# Fitting a minibinder to a Peptidase A2 domain-containing protein

The target is a bacterial Peptidase A2 domain-containing protein.

Target sequence: MSHRFDLQERLIIVPVRLFGPAGDTIVRFALDTGASRTLVNTEVMVLLGYDLAMASDRIEVTTGSGIEFCVRLPVECLESVGRALERFPVLCHTLPPSAQIDGLLGLDFFRGCYLGIDLRNGEITVTP

Starting binder: DDHQRAIDLFVEARASGQWTEKRDEDGDEVREYRSPDGDTIAITPDLRIVVRFSDGVVLRYEPR

Structure prediction before any mutation:
Amino acid sequence: MSHRFDLQERLIIVPVRLFGPAGDTIVRFALDTGASRTLVNTEVMVLLGYDLAMASDRIEVTTGSGIEFCVRLPVECLESVGRALERFPVLCHTLPPSAQIDGLLGLDFFRGCYLGIDLRNGEITVTP
Amino acid sequence: DDHQRAIDLFVEARASGQWTEKRDEDGDEVREYRSPDGDTIAITPDLRIVVRFSDGVVLRYEPR
């Protein structure tokens, strides 16, 4: 299955559908093969009804501002590029409003899949 | 269903990019989006979120 992306964007932008206790939404993620872990904008997680204080996992991450700790919690379901994962662990981190993305889709989402990125034609291929 | 309306408003605000930064009555920094229909969503840096719909519904979210 192939999925098109806009070659005019600076990043590879894909739609991601996120499910939570309060509802669901489709938001923009950057596909980022340089990220080992998938990350979701904390604001979206709060609006979807997730209780960040009850999350028992904290993950140390290195950012441009230094070392930070991110909450890790499983989303009920995360869907993108023809693939749906249930109870999928994500890191929660605030993203600047100007970034116009609500997450990074990392290598953990694609574990066990062929991932093809065609930068000439703007196509993504994902095969289990 | 009112939570789904709030989620949809946030997505609209993100797509528009038209946030206004201001201070609330307590002097706390807030960014706010106002939709063409008069709905508002306001977010503080510590992720307190207030959504006010033009029909009078108000929702409040806190990370704890």
């Amino acid at each position: 299955m192939s999925h098109r992306f806009d070659l005019q964007e600076r990043l590879i932008i894909v739609p991601v559908r996120l499910f939570g206790p309060a509802g669901d939404t489709i938001v923009r993620f950057a596909l980022d093969t340089g990220a080992s872990r998938t990350l979701v904008n904390t604001e979206v997680m709060v609006l979807l009804g997730y209780d960040l204080a009850m999350a028992s996992d904290r993950i140390e991450v290195t950012t441009g501002s230094g070392i930070e700790f991110c909450v890790r919690l499983p989303v009920e379901c995360l869907e993108s590029v023809g693939r749906a994962l249930e109870r999928f662990p994500v890191l929660c981190h605030t993203l600047p409003p100007s970034a116009q993305i609500d997450g990074l889709l990392g290598l953990d989402f694609f574990r066990g899949c062929y991932l093809g990125i065609d930068l000439r034609n703007g196509e993504i291929t994902v095969t289990p | 269903d009112d939570h789904q309306r709030a989620i949809d408003l946030f997505v609209e605000a993100r797509a528009s990019g038209q946030w206004t930064e201001k201070r609330d009555e307590d002097g706390d920094e807030v960014r706010e989006y106002r939709s063409p229909d008069g709905d508002t969503i306001a977010i503080t840096p510590d992720l307190r979120i207030v959504v006010r719909f033009s029909d009078g519904v108000v929702l409040r979210y806190e990370p704890r």

Nobody has measured binding here: every structure and every outcome below is computed by a structure prediction model.

## Trial 1: Ile49Thr

Does Ile49Thr, made in the starting design (the first parent), make the predicted binder–target association less stable?

Result: Yes, the association is predicted to become less stable, so the parent stays as it is. Ile49 sits on the binder's fourth strand, where it packs against the target's Val46 and Leu47. With threonine there, the model no longer settles on a clear position for the side chain. Threonine is smaller and more polar than isoleucine, so it probably offers less to this greasy pair of target residues.

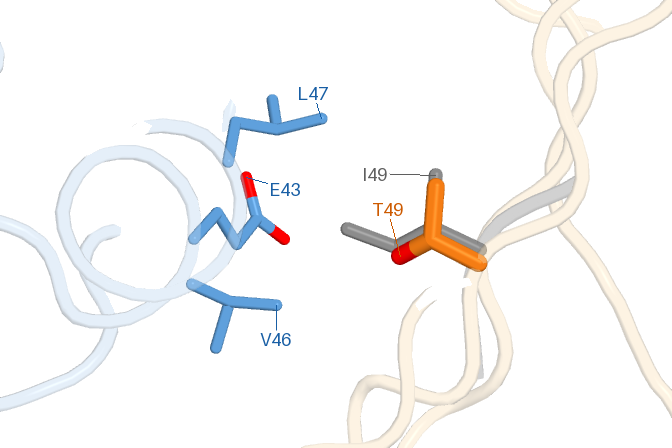
Ile49Thr, with the old side chain in gray, the new one in orange and the target's Glu43, Val46 and Leu47 in blue. In every panel, a dashed line is a polar contact in that particular model; the text follows the consensus of the predictions, so the two can differ.

## Trial 2: Phe10Leu

True or false: compared with the parent, Phe10Leu is predicted to change binding to the target very little.

Result: False; predicted binding deteriorates, and Phe10 stays. This residue lies on the binder's first helix, with its ring against the target's Glu43, Val44 and Leu47. Leucine is also hydrophobic, but the model finds no dependable placement for it. The likely reason is size: leucine has less surface than phenylalanine with which to cover the same three residues.

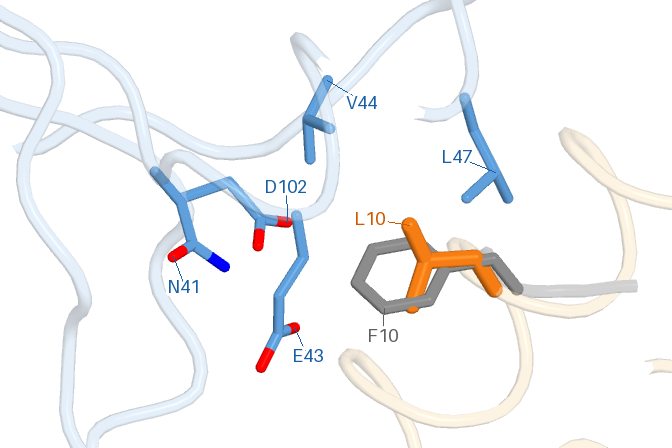
Phe10Leu, shown with the target's Asn41, Glu43, Val44, Leu47 and Asp102.

## Trial 3: Asp1Ser and Pro63Ser

What is the expected affinity change when Asp1Ser and Pro63Ser are made together?

Result: An increase. Both substitutions are carried forward into a new parent. The contacts say little about why. Asp1, in a loop at the start of the binder, has no steady contact with the target, and Ser1 only grazes the target's Ala22. Pro63, in a loop near the other end, lightly touches the target's Asp51 and Ala53; Ser63 lightly touches Val46, Leu52 and Ala53 instead. These are faint changes, and since the two substitutions arrive together, neither can be credited alone.

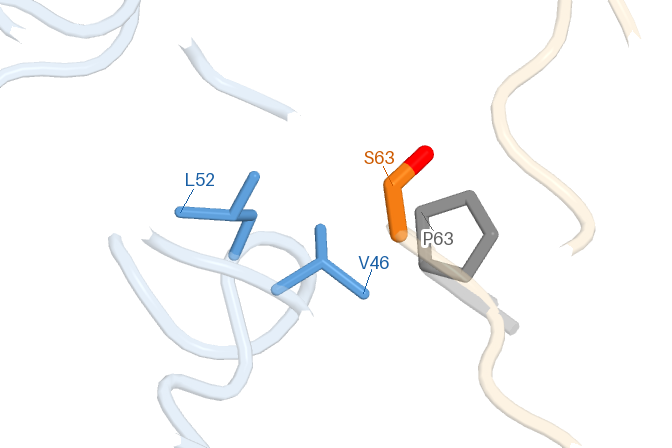
Pro63Ser, shown with the target's Val46 and Leu52.

## Trial 4: Leu47Glu

Does Leu47Glu make the predicted association less stable?

Result: No, predicted stability is about the same, and the parent keeps Leu47. On the binder's fourth strand, Leu47 packs against the target's Thr42 and Glu43. Glu47 keeps the contact with Thr42, gives up the one with Glu43 and reaches Thr94. Elsewhere, the binder's Ile49 now packs on the target's Glu43, and Ser63 forms a backbone-to-backbone hydrogen bond with the target's Ala53. Placing an acid near the target's Glu43 could be expected to cost something, and these new contacts may make up for it.

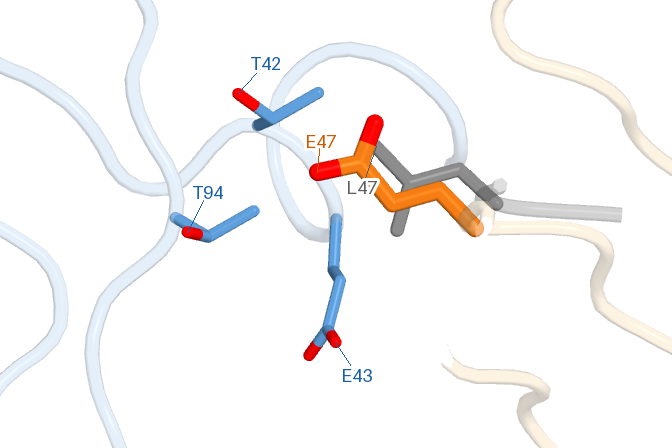
Leu47Glu, shown with the target's Thr42, Glu43 and Thr94.

## Trial 5: Ile7Leu

True or false: compared with the parent, Ile7Leu is predicted to change binding to the target very little.

Result: False; predicted binding improves, and Leu7 joins the parent. Position 7 is on the binder's first helix, facing the target's Gly23, Thr25, Leu47 and Leu48. Leucine touches exactly the same four residues as isoleucine did. The two side chains are equally greasy and differ only in where they branch, so a better fit in the same spot is possible, but the contacts themselves don't show it.

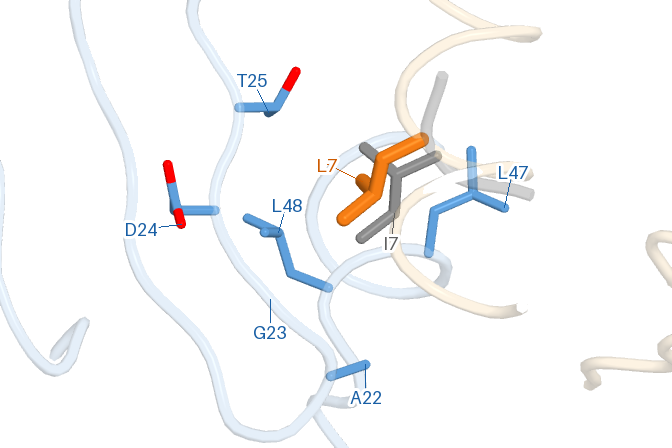
Ile7Leu, shown with the target's Ala22, Gly23, Asp24, Thr25, Leu47 and Leu48.

## Trial 6: Phe10Ile and Arg31His

What is the expected affinity change for the variant carrying both Phe10Ile and Arg31His?

Result: A large decrease, so neither substitution is kept. In the parent, Phe10 packs on the target's Glu43, Val44 and Leu47. Arg31, on the binder's second strand, forms a salt bridge with the target's Glu43 and packs on Pro97. Neither replacement gets a confident position in the model. Isoleucine is smaller than phenylalanine, and histidine is a weaker partner for an acid than arginine, so both may contribute. The trial cannot divide the loss between them.

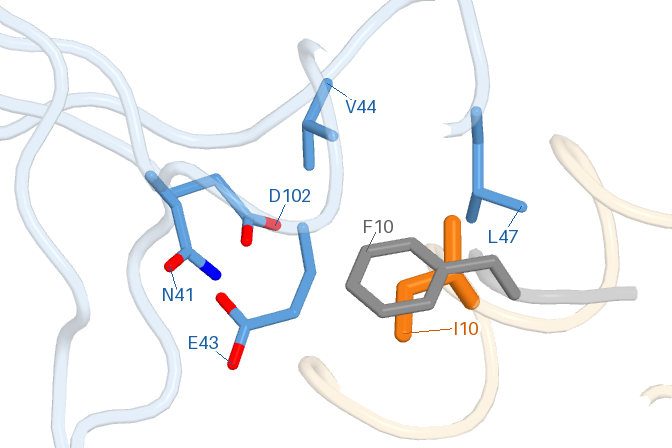
Phe10Ile, shown with the target's Asn41, Glu43, Val44, Leu47 and Asp102.

## Trial 7: Phe10Arg

Does Phe10Arg make the predicted association less stable?

Result: No, the association is predicted to become much more stable, and Arg10 enters the parent. The aromatic ring gives way to a long, positively charged side chain. Arg10 still packs on the target's Glu43 and Leu47, though it loses Val44, and it adds salt bridges to two target acids, Glu43 and Asp102. The binder's Ile43 drops its own contact with Glu43. The opposite charges are the probable source of the gain, with the arginine long enough to keep touching Leu47 as well.

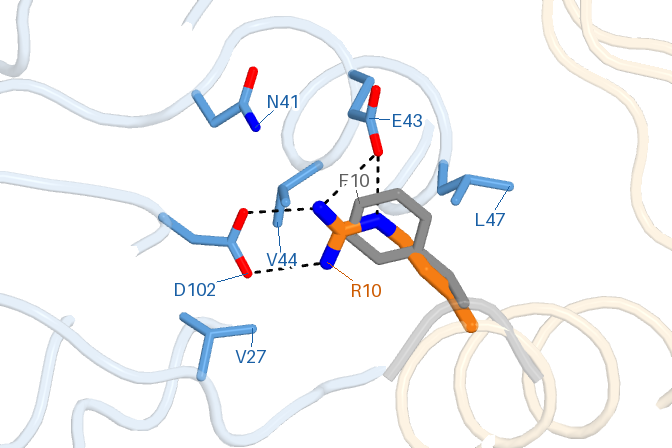
Phe10Arg, shown with the target's Val27, Asn41, Glu43, Val44, Leu47 and Asp102.

## Trial 8: Arg10Asp

True or false: compared with the parent, Arg10Asp is predicted to change binding to the target very little.

Result: False; predicted binding deteriorates badly, and Arg10 stays. Asp10 still packs on the target's Leu47, but both salt bridges are gone and a negative charge now sits close to the target's Glu43. Repulsion between the two is the likely problem. The binder's Arg14, on the same helix, also loses its hydrogen bonds to the backbone of the target's Pro97 and Ile101, while packing on Asp102. A new backbone-to-backbone hydrogen bond between the binder's Arg64 and the target's Ala53 does not make up the difference.

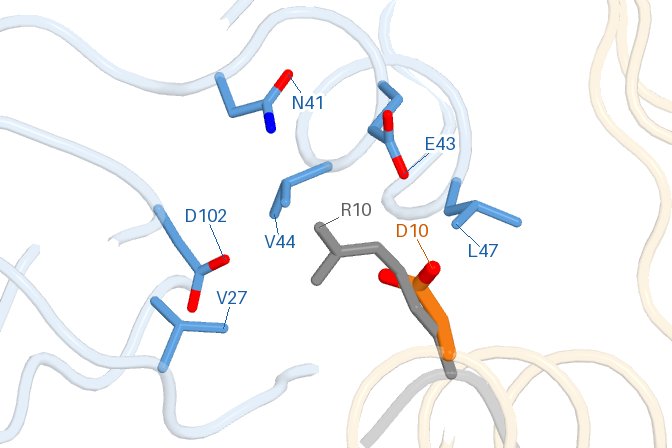
Arg10Asp, shown with the target's Val27, Asn41, Glu43, Val44, Leu47 and Asp102.

## Trial 9: Arg10Ala

What is the expected affinity change for the Arg10Ala variant?

Result: A large decrease; the parent is unchanged. Alanine brings no charge of its own, so this trial removes the arginine without adding repulsion. What is left is a faint touch on the target's Leu47. The salt bridges to Glu43 and Asp102 disappear, and Arg14 again loses its hydrogen bonds to the backbone of Pro97 and Ile101. Losing the charge and the length of arginine together seems enough to account for the drop.

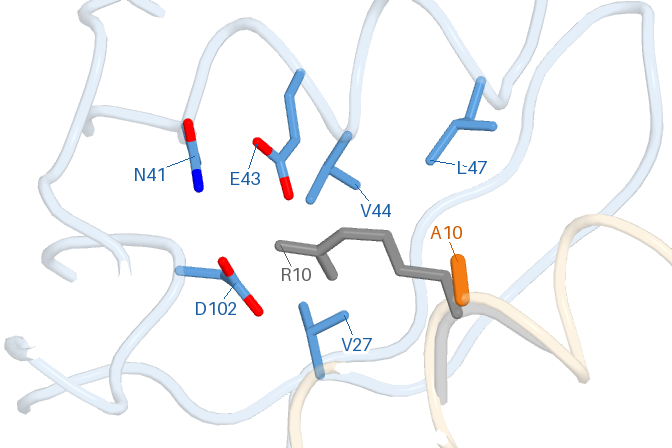
Arg10Ala, shown with the target's Val27, Asn41, Glu43, Val44, Leu47 and Asp102.

## Trial 10: Arg64Asn

Does Arg64Asn make the predicted association less stable?

Result: No, predicted stability is about the same, and the parent keeps Arg64. This is the binder's final residue, in a loop, and in the parent it makes only slight contact with the target's Ala53. Asn64 packs more firmly on that same alanine. One small residue at the edge probably offers too little for either side chain to matter much.

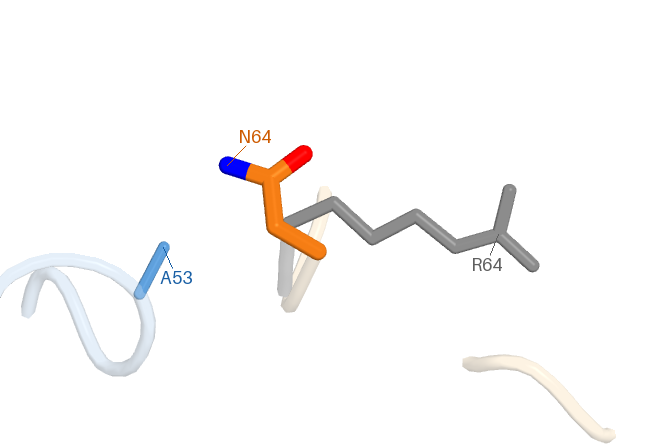
Arg64Asn, shown with the target's Ala53.

## Trial 11: Gln4Met

True or false: compared with the parent, Gln4Met is predicted to change binding to the target very little.

Result: False; predicted binding deteriorates, and Gln4 remains. Near the start of the binder's first helix, the side chain of Gln4 hydrogen-bonds to the backbone of the target's Asp24. Methionine is of similar length but cannot make that bond, and it packs on the neighboring Gly23 instead. The lost hydrogen bond is the likeliest cause.

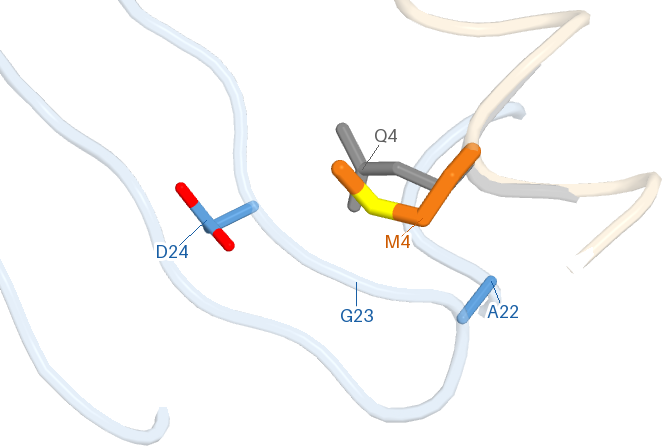
Gln4Met, shown with the target's Ala22, Gly23 and Asp24.

## Trial 12: Arg10Asn

What is the expected affinity change for the Arg10Asn variant?

Result: A large decrease, and Arg10 is retained. Asparagine is polar but uncharged and shorter than arginine. It packs on the target's Leu47 and makes neither salt bridge. Arg14 partly steps in, with a salt bridge to the target's Glu43, a hydrogen bond to the backbone of Pro96 and packing on Asp102, but it loses its hydrogen bond to the backbone of Ile101. Polarity alone does not seem to replace a positive charge here.

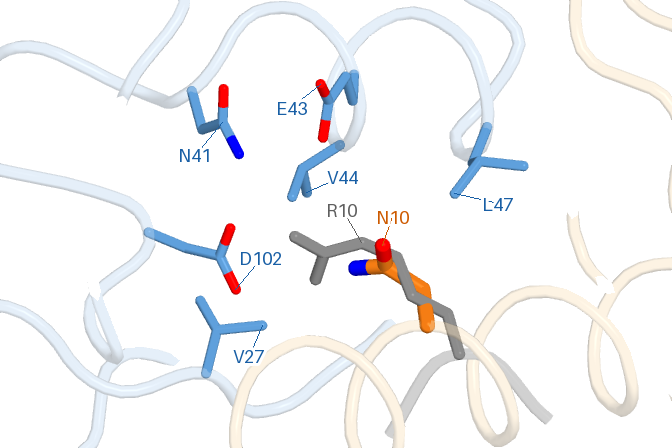
Arg10Asn, shown with the target's Val27, Asn41, Glu43, Val44, Leu47 and Asp102.

## Trial 13: Arg31Phe

Does Arg31Phe make the predicted association less stable?

Result: Yes, it is predicted to become less stable, so Arg31 stays. On the binder's second strand, Arg31 pairs with the target's Glu43 and packs on Pro97. Phe31 keeps the proline contact but, having no charge, cannot form the salt bridge. That missing pairing is the plainest explanation for the loss.

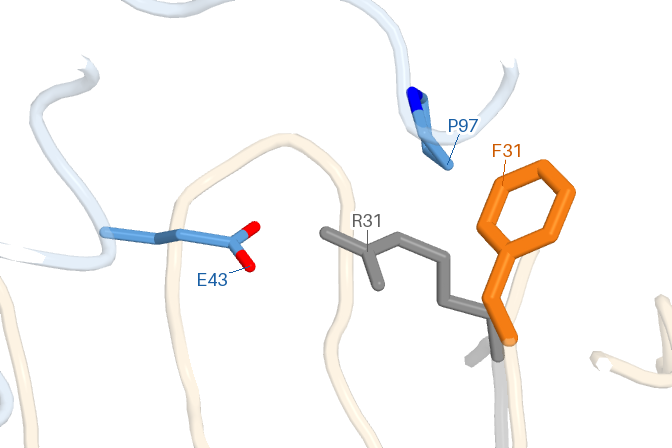
Arg31Phe, shown with the target's Glu43 and Pro97.

## Trial 14: Gln4Asn and Glu62Lys

True or false: compared with the parent, Gln4Asn and Glu62Lys together are predicted to change binding to the target very little.

Result: False; predicted binding deteriorates, and neither substitution is kept. The contacts don't explain it. Asn4 still hydrogen-bonds to the backbone of the target's Asp24. On the binder's fifth strand, Lys62 touches the target's Val46 as lightly as Glu62 did, and the neighboring Tyr61 even gains a contact with Val46. Nor can the trial say which of the two substitutions does the harm.

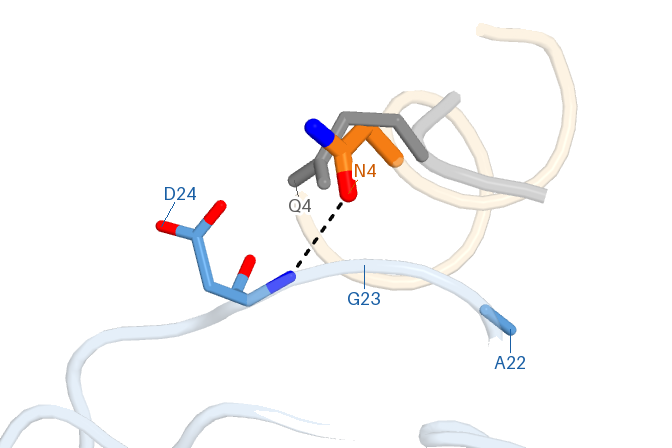
Gln4Asn, shown with the target's Ala22, Gly23 and Asp24.

## Trial 15: Ile41Met

What is the expected affinity change for the Ile41Met variant?

Result: None to speak of, and the parent keeps Ile41. From the binder's third strand, Ile41 makes only glancing contact with the target's Leu47. The longer, flexible methionine packs on it properly, and the binder's Leu7 picks up a contact with Asp24. Meanwhile, Ile49 loses its contact with Val46. The gains and the loss may simply offset one another.

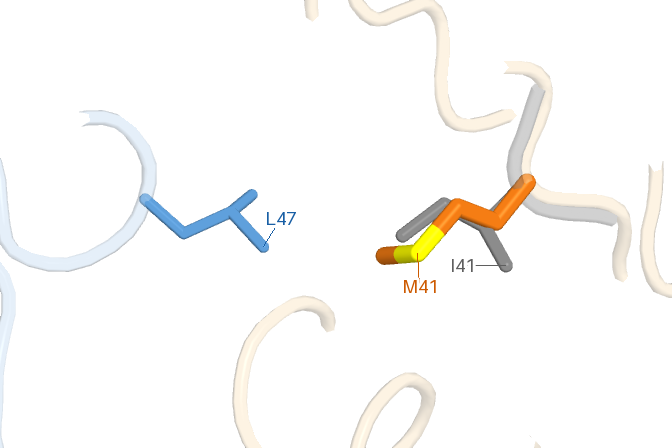
Ile41Met, shown with the target's Leu47.

## Trial 16: Leu7Trp

Does Leu7Trp make the predicted association less stable?

Result: Yes, much less stable by prediction, and Leu7 stays. Trp7 still packs on the target's Thr25, Leu47 and Leu48, and swaps Gly23 for Val44. The trouble shows up around it: Gln4 loses its hydrogen bond to the backbone of Asp24, Arg10 no longer packs on Glu43, and Arg14 loses its hydrogen bond to the backbone of Pro97. Tryptophan is much bulkier than leucine, and it probably disturbs its neighbors on the helix to fit in.

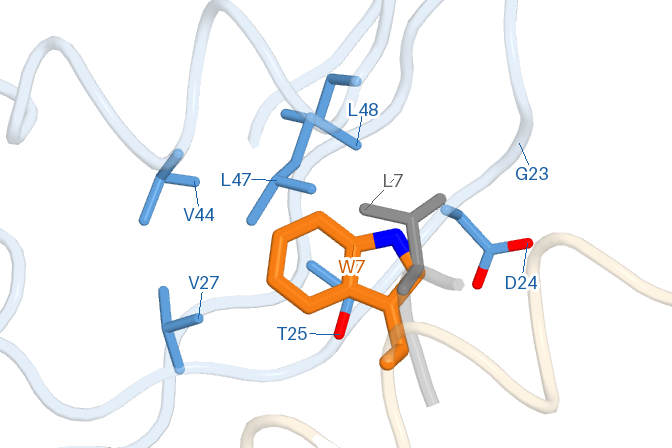
Leu7Trp, shown with the target's Gly23, Asp24, Thr25, Val27, Val44, Leu47 and Leu48.

## Trial 17: Tyr61Trp

True or false: compared with the parent, Tyr61Trp is predicted to change binding to the target very little.

Result: True, and Tyr61 stays in the parent. Tyr61, on the binder's fifth strand, packs on the target's Leu47. Trp61 keeps that contact and adds Val46, while the binder's Ile49 lets go of Val46. One large aromatic replaces another, and the contact with Val46 appears to pass from one binder residue to the other.

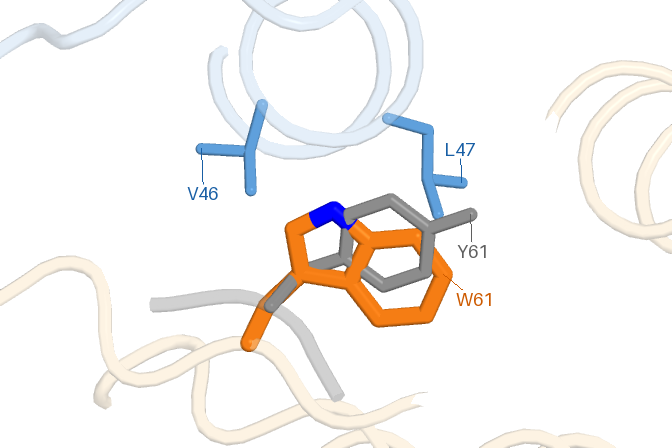
Tyr61Trp, shown with the target's Val46 and Leu47.

## The final design

The best design overall is the parent left standing after Tyr61Trp. It carries Asp1Ser, Ile7Leu, Phe10Arg and Pro63Ser, and it is predicted to bind far better than the starting design.

Final binder: SDHQRALDLRVEARASGQWTEKRDEDGDEVREYRSPDGDTIAITPDLRIVVRFSDGVVLRYESR

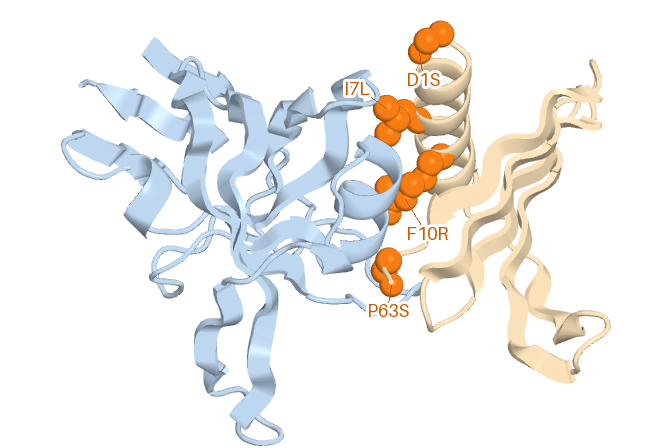
The whole final complex, with the target in pale blue, the binder in pale orange and the side chains that differ from the start as orange spheres.

## What this target wants from a binder

The predictions favor a positive charge facing the target's Glu43 and Asp102, above all at position 10 of the binder. Arginine there is predicted to far outperform phenylalanine, and replacing it with aspartate, alanine or asparagine is predicted to cost a great deal. An acid is a poor choice at this spot, and being merely polar or small is not enough. Arg31 supports the same theme through Glu43: phenylalanine is predicted to be worse there, while histidine was tried only alongside Phe10Ile and remains unresolved.

Beside that charged patch, position 7 calls for a mid-sized hydrophobic side chain against Gly23, Thr25, Leu47 and Leu48. Leucine is favored over isoleucine, and tryptophan looks far too disruptive. Position 49 also favors a hydrophobic residue, since isoleucine is preferred to threonine near Val46 and Leu47.

Position 4 favors glutamine, which hydrogen-bonds to the backbone of Asp24. Methionine loses that bond and is predicted to bind less well. Asparagine keeps it, yet fares worse in combination with Glu62Lys, so its own effect is unknown.

Positions 41, 47, 61 and 64 look more forgiving, at least to the single replacement tried at each. Arg14 was never substituted, but its contacts with the loop around Pro97, Ile101 and Asp102 shift whenever Arg10 is replaced, so the two are best considered together. The paired serines at positions 1 and 63 are favored as a set, for reasons the contacts leave open.